# Recognition of a bacterial immunity protein by a nanobody

The target was an immunity protein of a contact-dependent growth inhibition system from an unclassified Actinotalea, or possibly one domain of that protein.

Target sequence: MTHEVNDLSLEELEGDRWGEPPPGSTFLITRVTQLRRVPVGSLDTEGLRIMIGQGVGLPVLIPRALAVLRRDPLAHGDFYPGDLLAAVVRKYDDWKSTVDDPEGELRRIVHAIDGEDADVMPDLLAELAPFIADPD

Starting nanobody: EVQLVESGGGLVQTGDSLRLSCAASGSISSANPMAWFRQAPGKQRELVARVSSSGSTYYADFAKVRFTISRDTAKQTVYLQMSSLRPEDTAVYYCAVDIDSAPYWGQGTQVTVSS

In silico complex, binder last:
Amino acid sequence: MTHEVNDLSLEELEGDRWGEPPPGSTFLITRVTQLRRVPVGSLDTEGLRIMIGQGVGLPVLIPRALAVLRRDPLAHGDFYPGDLLAAVVRKYDDWKSTVDDPEGELRRIVHAIDGEDADVMPDLLAELAPFIADPD
Amino acid sequence: EVQLVESGGGLVQTGDSLRLSCAASGSISSANPMAWFRQAPGKQRELVARVSSSGSTYYADFAKVRFTISRDTAKQTVYLQMSSLRPEDTAVYYCAVDIDSAPYWGQGTQVTVSS
């Protein structure tokens, strides 16, 4: 059934097995390879952030990341509130064709950020600027 | 390439203070968030503290009172001042930087707190 997709990894869903990373691989290469083998329903926020930031698995992972962000626009992995949103925004051009109304999705998420949240980083605000203003 | 070099670890006694340093080199900017993590034997890595380019800080609950993170952006260096150390603070402490949603880690520095 449809919920069994959550039990499948990107490696399984894409039918593309990368094998073990070579000896001496960087942390990032090793981590991305490992995360491709994790069931997609088990990826935490840091896993989503890393994979999306590397442009890996976007058609599968972007809908999941957007669902997280609709509930909590400032959901975070390891580094700062909103670091998942930052990864999603940075890759916008790469994933926008895979969802309906991609600009509208991001605008709704950005506009839902509570103005009283003191944890919002100035660097994040600069990256969100294209989605802050209402469209004409 | 990014290189992170931690220093300042060592063997100390309960109640001692230590200051960890992390010098960053390579292609990073003051806009990149930096953090300290730690990993005790057999445990998962955990956030200790992080700092943004603007100086905004965040601390894990166990660190809020006893530890202070600071950053010297001119030197591309981040510090962790640890006070009132306890045996449970024994871990390898890692410096990290986030570049375009990708974490980079130093080799780590051992902190051992004896009772």
């Amino acid at each position: 059934m449809t919920h069994e997709v959550n039990d499948l990894s990107l490696e399984e869903l894409e039918g593309d097995r990368w094998g073990e990373p070579p000896p001496g691989s960087t942390f990032l290469i090793t981590r991305v390879t490992q995360l491709r083998r994790v069931p997609v329903g088990s990826l935490d926020t840091e896993g989503l952030r890393i994979m999306i930031g590397q442009g890996v698995g976007l058609p599968v992972l972007i809908p999941r990341a957007l669902a997280v962000l609709r509930r909590d626009p400032l959901a975070h992995g390891d580094f700062y509130p909103g670091d998942l949103l930052a990864a999603v925004v940075r890759k916008y051009d790469d994933w926008k064709s895979t969802v309906d109304d991609p600009e509208g999705e991001l605008r709704r998420i950005v506009h839902a950020i509570d103005g009283e949240d003191a944890d919002v980083m100035p660097d994040l605000l600069a990256e969100l600027a294209p989605f802050i203003a209402d469209p004409d | 390439e990014v290189q992170l070099v931690e220093s300042g670890g060592g063997l100390v006694q309960t109640g001692d203070s230590l200051r960890l340093s992390c010098a960053a080199s390579g292609s990073i900017s003051s806009a990149n968030p930096m953090a300290w993590f730690r990993q005790a034997p057999g445990k998962q890595r955990e956030l200790v503290a992080r700092v943004s380019s603007s100086g905004s800080t965040y601390y894990a609950d166990f660190a809020k009172v006893r530890f202070t993170i600071s950053r010297d952006t001119a030197k591309q260096t981040v510090y962790l001042q640890m006070s009132s150390l306890r045996p449970e603070d024994t871990a390898v402490y890692y410096c990290a930087v986030d570049i375009d949603s990708a974490p980079y880690w130093g080799q780590g520095t051992q902190v051992t707190v004896s009772s």

Residues are numbered sequentially along each chain, not by an antibody convention. All structures were modeled, so every effect on binding is a prediction rather than a measurement.

The site comprised a target loop bearing Asp78, Phe79 and Tyr80, together with nearby helices. These offered nonpolar surface at Phe27, Leu28, Ile50 and Ala87, and charged groups at Arg49, Arg90 and Asp123. The nanobody met them with its three binding loops, CDR1 to CDR3, and part of its framework. All mutations were in the nanobody, and each design was compared with the template, meaning the best design up to that point.

## CDR3 and the surroundings of target Phe79

With D100S/P103V, predicted binding was much weaker than for the starting nanobody. Binder Pro103 had rested against target Ile50 and Phe79, while Asp100 had only grazed target Gly53 and Arg90. The mutant could not be placed reliably, so its contacts were unknown. Valine is nonpolar too, but may have lacked the backbone restraint of proline.

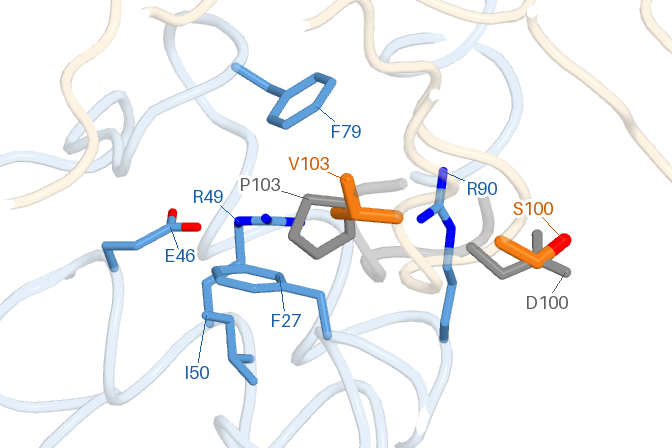
D100S/P103V near target Ile50, Phe79 and Arg90, with old side chains in gray, new ones in orange and target residues in blue. Throughout, dashed lines are the polar contacts of just the one model drawn; the discussion ignores those that don't recur across predictions.

S101P/Y104I was predicted to be strongly deleterious. Binder Ser101 had touched target Ala87 and hydrogen-bonded to Arg90, whereas binder Tyr104 had merely brushed target Leu28. No dependable complex emerged. Proline has no hydroxyl to make that bond, although the isoleucine may also have contributed.

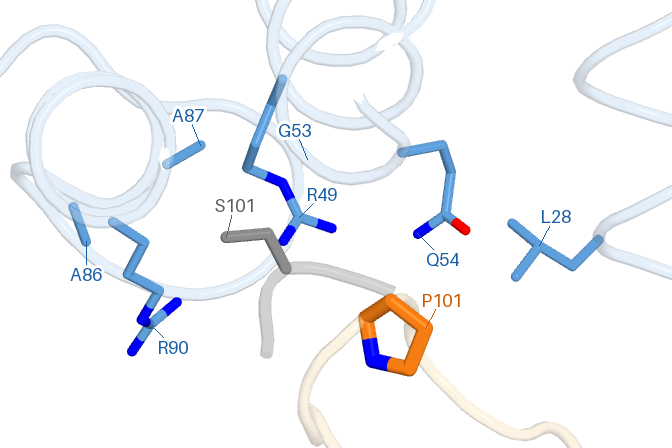
S101P overlaid on the template's pose, beside target Ala87 and Arg90.

The S101T/P103N design underperformed badly in silico, and its placement was uncertain. Threonine kept a hydroxyl for target Arg90 but added bulk, and asparagine put a polar amide where proline had met target Ile50 and Phe79. Either could have spoiled the fit.

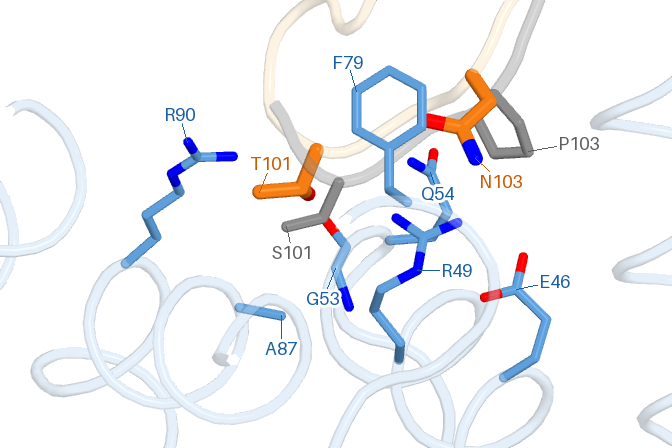
S101T/P103N with target Phe79, Ala87 and Arg90.

D98T/S101R was predicted to be highly damaging. Binder Asp98 had formed a salt bridge with target Arg49 and lain against Phe79. Removing its charge while adding an arginine near target Arg90 plausibly made CDR3 a poor match for this basic surface, though there was no reliable model to confirm it.

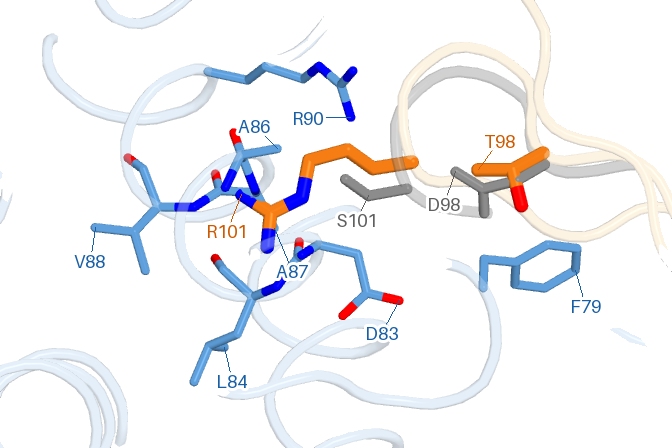
D98T/S101R superimposed on the template's pose, with target Phe79, Asp83 and Arg90.

Predicted binding was also far weaker for S52Q/P103M. Binder Ser52, in CDR2, had contacted target Met121, and binder Pro103 had adjoined target Phe79. Both replacements were longer and more flexible and may have crowded these sites, but their arrangement remained unresolved.

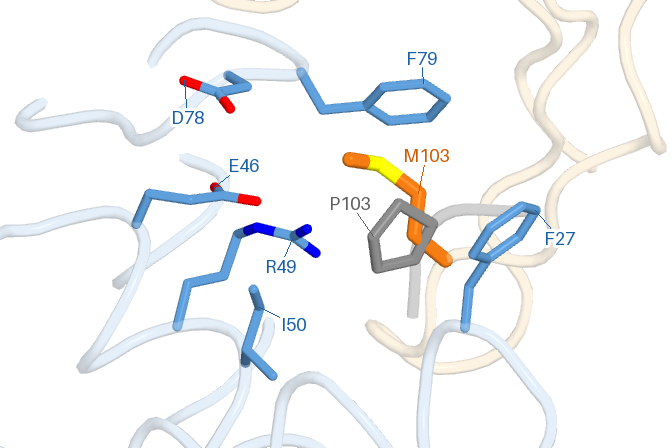
P103M among target Phe27, Ile50 and Phe79.

M34V/P103V underperformed by a wide margin in silico and yielded no trustworthy pose. Binder Met34 had made no lasting contact with the target. Suspicion therefore fell on the loss of proline beside target Ile50 and Phe79, although P103V had not been tested alone.

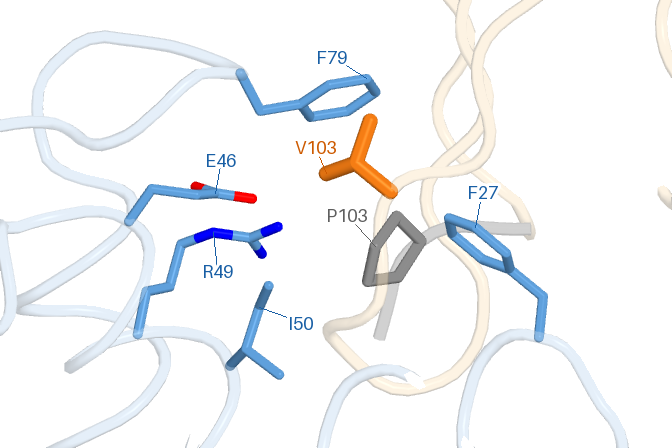
P103V with target Phe27, Ile50 and Phe79.

## The contacts with target Arg49 and Arg90

D98L/S101E was predicted to be severely deleterious. Leucine resembles aspartate in shape but cannot pair with target Arg49. Glutamate might in principle have paired with target Arg90, yet it did not rescue the design, which had no well-defined binding mode.

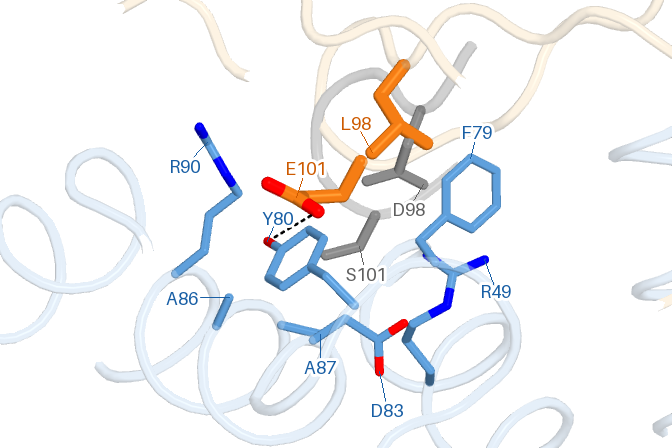
D98L/S101E beside target Arg49, Phe79 and Arg90.

For D98I/S101T, predicted binding was again much weaker, and the new contacts could not be assigned. The milder change at binder position 101 retained a hydroxyl, but isoleucine gave up the charge that had complemented target Arg49, a likely part of the cost.

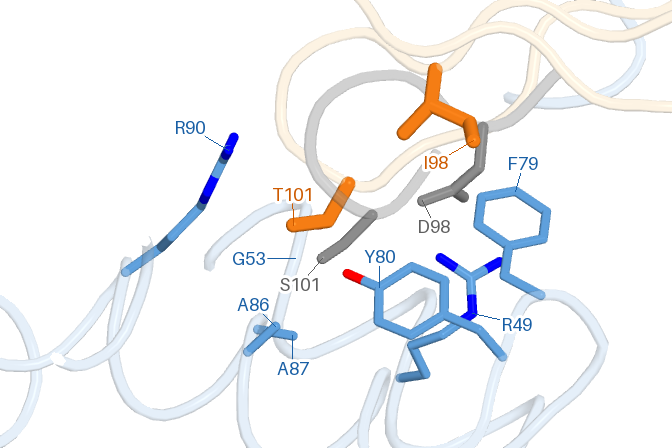
D98I/S101T with target Arg49, Phe79 and Ala87.

S101G/P103A was predicted to be very damaging, with no convincing complex. These smaller residues removed the hydroxyl bonded to target Arg90 and the ring that had met Ile50 and Phe79. Both also allow more backbone motion, so together they may have loosened CDR3.

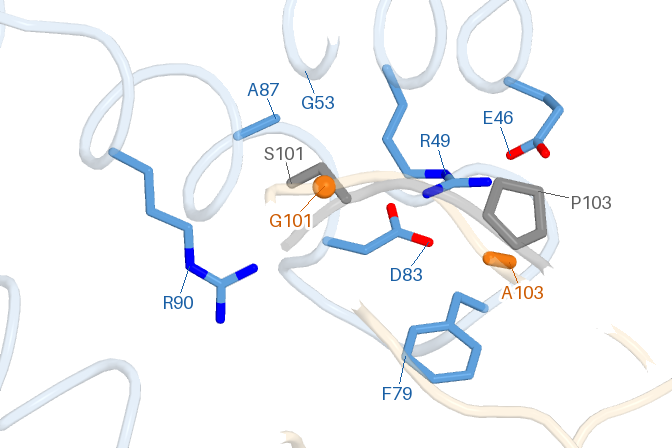
S101G/P103A near target Phe79, Ala87 and Arg90.

The R50K/S101D design greatly underperformed in silico and could not be positioned with certainty. Binder Arg50 had hydrogen-bonded to the backbone of target Phe79 and leaned on Phe79 and Tyr80. Lysine preserved the charge without the flat guanidinium group, and aspartate replaced the serine facing target Arg90. Geometry may have mattered more than charge at either position.

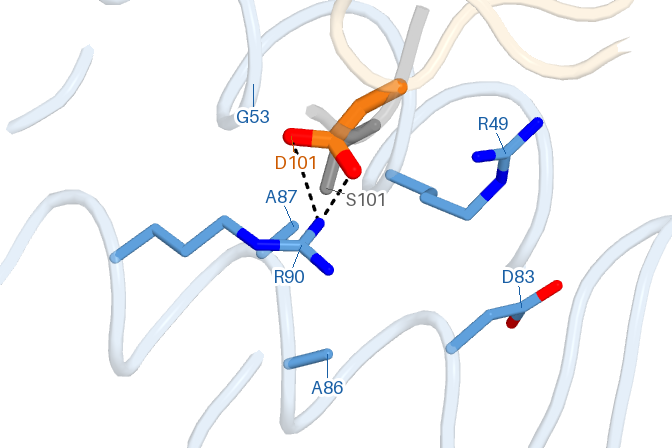
S101D with target Asp83, Ala87 and Arg90.

S56P/D100L was predicted to be beneficial and became the template. Where binder Asp100 had only skimmed the surface, Leu100 lay against target Arg90, whose long side chain offers hydrocarbon surface as well as charge. Neither serine nor proline at binder position 56 contacted the target consistently. The new packing was the visible explanation, but an effect of proline on CDR2 shape could not be excluded.

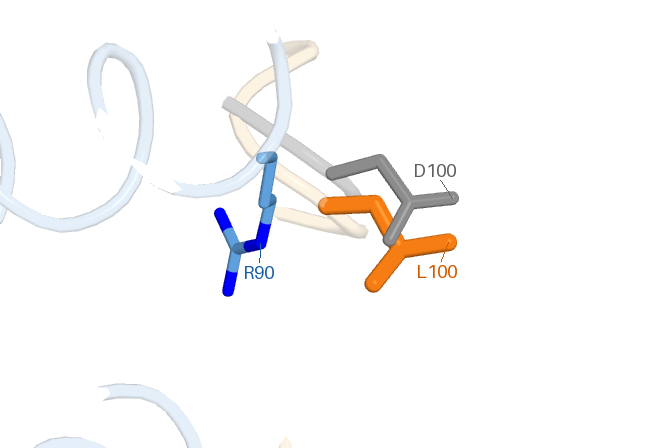
D100L beside target Arg90.

## CDR1 and the aromatic loop of the target

P33A/M34V strongly outperformed that template in silico, and both mutations were carried forward. Binder Pro33 had contacted target Tyr80, whereas Ala33 contacted target Phe79. Binder Val34, like the methionine before it, made no persistent contact.

Elsewhere, binder Asn32 gained contact with target Tyr80, binder Trp105 with target Phe79, and binder Glu1 with target Thr26, while binder Arg50 stopped packing against target Phe79. These scattered changes suggested that the nanobody had settled differently around the loop, although neither mutation could be credited alone.

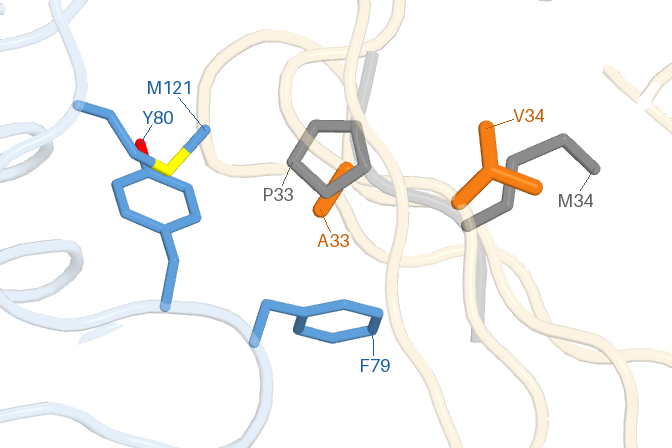
P33A/M34V with target Phe79, Tyr80 and Met121.

On the new template, R50Y/A96M made predicted binding far weaker and left the orientation in doubt. Tyrosine replaced the arginine bonded to the backbone of target Phe79, and methionine replaced a small alanine lying against that same residue. A lost hydrogen bond, crowding or both may have been responsible.

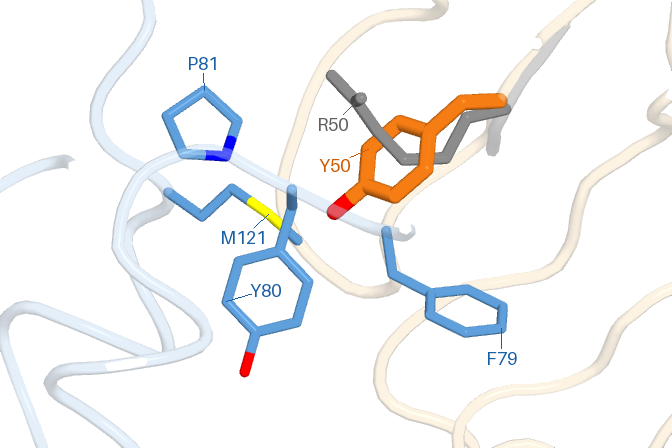
R50Y overlaid on the template's pose, near target Phe79, Tyr80 and Pro81.

A33V/P103A was predicted to be deleterious. Binder Val33 reached target Tyr80 and Met121 as well as Phe79, but binder Ala103 kept only target Phe79, losing the proline's contacts with Leu28 and Ile50. Binder Ser52 and Ser54 gained hydrogen bonds to target Asp123, and binder Trp105 reached target Asp78. Meanwhile, binder Asn32 and Ser101 parted from target Tyr80 and Ala87, respectively. The added contacts apparently did not repay the lost packing, and the template was retained.

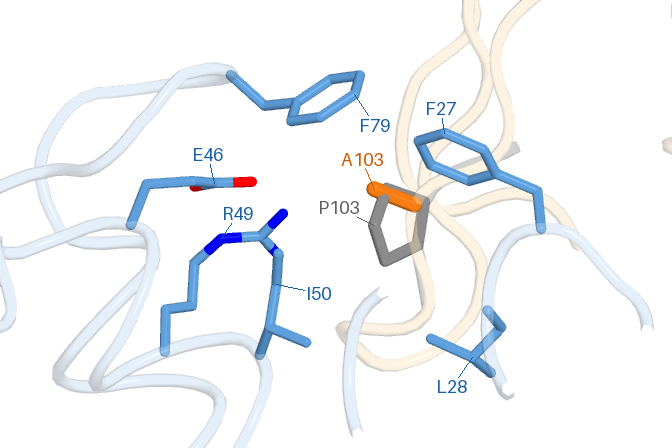
P103A with target Leu28, Ile50 and Phe79.

## CDR2 and CDR3 against the helices

S54F/D98A underperformed sharply in silico. Binder Ser54 had touched target Pro122 and hydrogen-bonded to Asp123. The design removed both this hydroxyl and the carboxylate paired with target Arg49, and without a reliable complex it offered no sign that nonpolar packing could replace them.

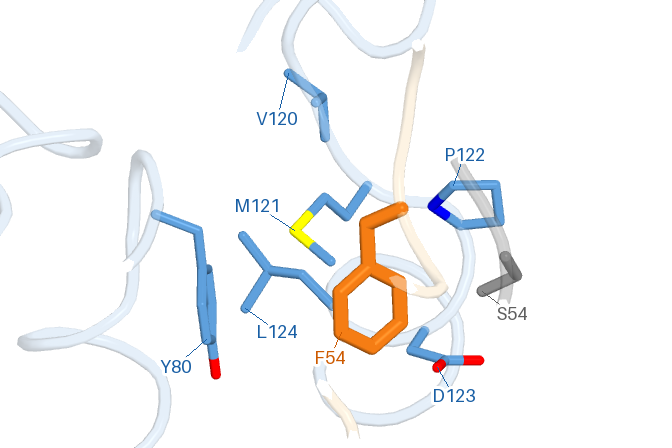
S54F superimposed on the template's pose, beside target Met121, Pro122 and Asp123.

A33P/P103S was predicted to be heavily damaging, and its contacts could not be established. It restored proline where binder Ala33 had met target Phe79, and put a small polar residue opposite target Leu28 and Ile50. Packing may have suffered in both places.

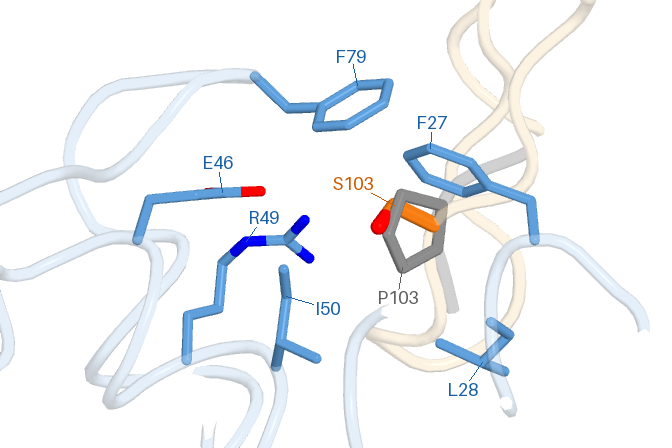
P103S near target Leu28, Ile50 and Phe79.

With D98P/A102V, predicted binding was much weaker and no credible pose was found. In the template, binder Ala102 had only light contact with target Leu28 and Gln54. Proline at binder position 98 seemed the likelier cause, since it removed the charge facing target Arg49 and constrained the backbone.

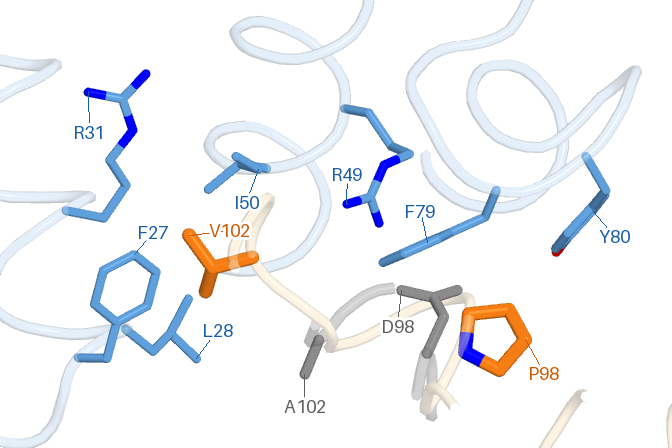
D98P/A102V with target Leu28, Arg49 and Phe79.

## The interface as a whole

The best design carried P33A/M34V/S56P/D100L. Its predicted binding was much stronger than that of the starting nanobody, and its interface was modeled with confidence.

Final nanobody: EVQLVESGGGLVQTGDSLRLSCAASGSISSANAVAWFRQAPGKQRELVARVSSSGPTYYADFAKVRFTISRDTAKQTVYLQMSSLRPEDTAVYYCAVDILSAPYWGQGTQVTVSS

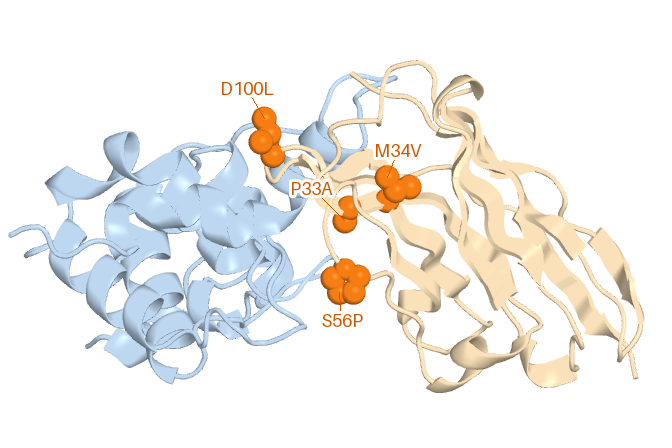
The final complex, with the target in pale blue, the nanobody in pale orange and the side chains changed by P33A/M34V/S56P/D100L as orange spheres.

The predictions favored a binder that enclosed target Phe79, using small side chains at Ala33 and Ala96, aromatic ones at Phe37 and Trp105, and the ring of Pro103, which also reached target Leu28 and Ile50. Around this center they favored specific polar partners: binder Asp98 for target Arg49, binder Ser101 for target Arg90, binder Arg50 for the backbone of target Phe79, and binder Ser53 and Ser54 for target Asp123. A nonpolar Leu100 against target Arg90 was favored together with binder Pro56, as was binder Ala33 together with Val34.

The predictions argued against replacing binder Asp98, Ser101 or Pro103 and, on less evidence, Arg50. Every design that altered one of them underperformed in silico, even with conservative substitutions, although mutations always came in pairs and individual costs remained inferences. The favored course was to preserve these residues and adjust the packing beside them.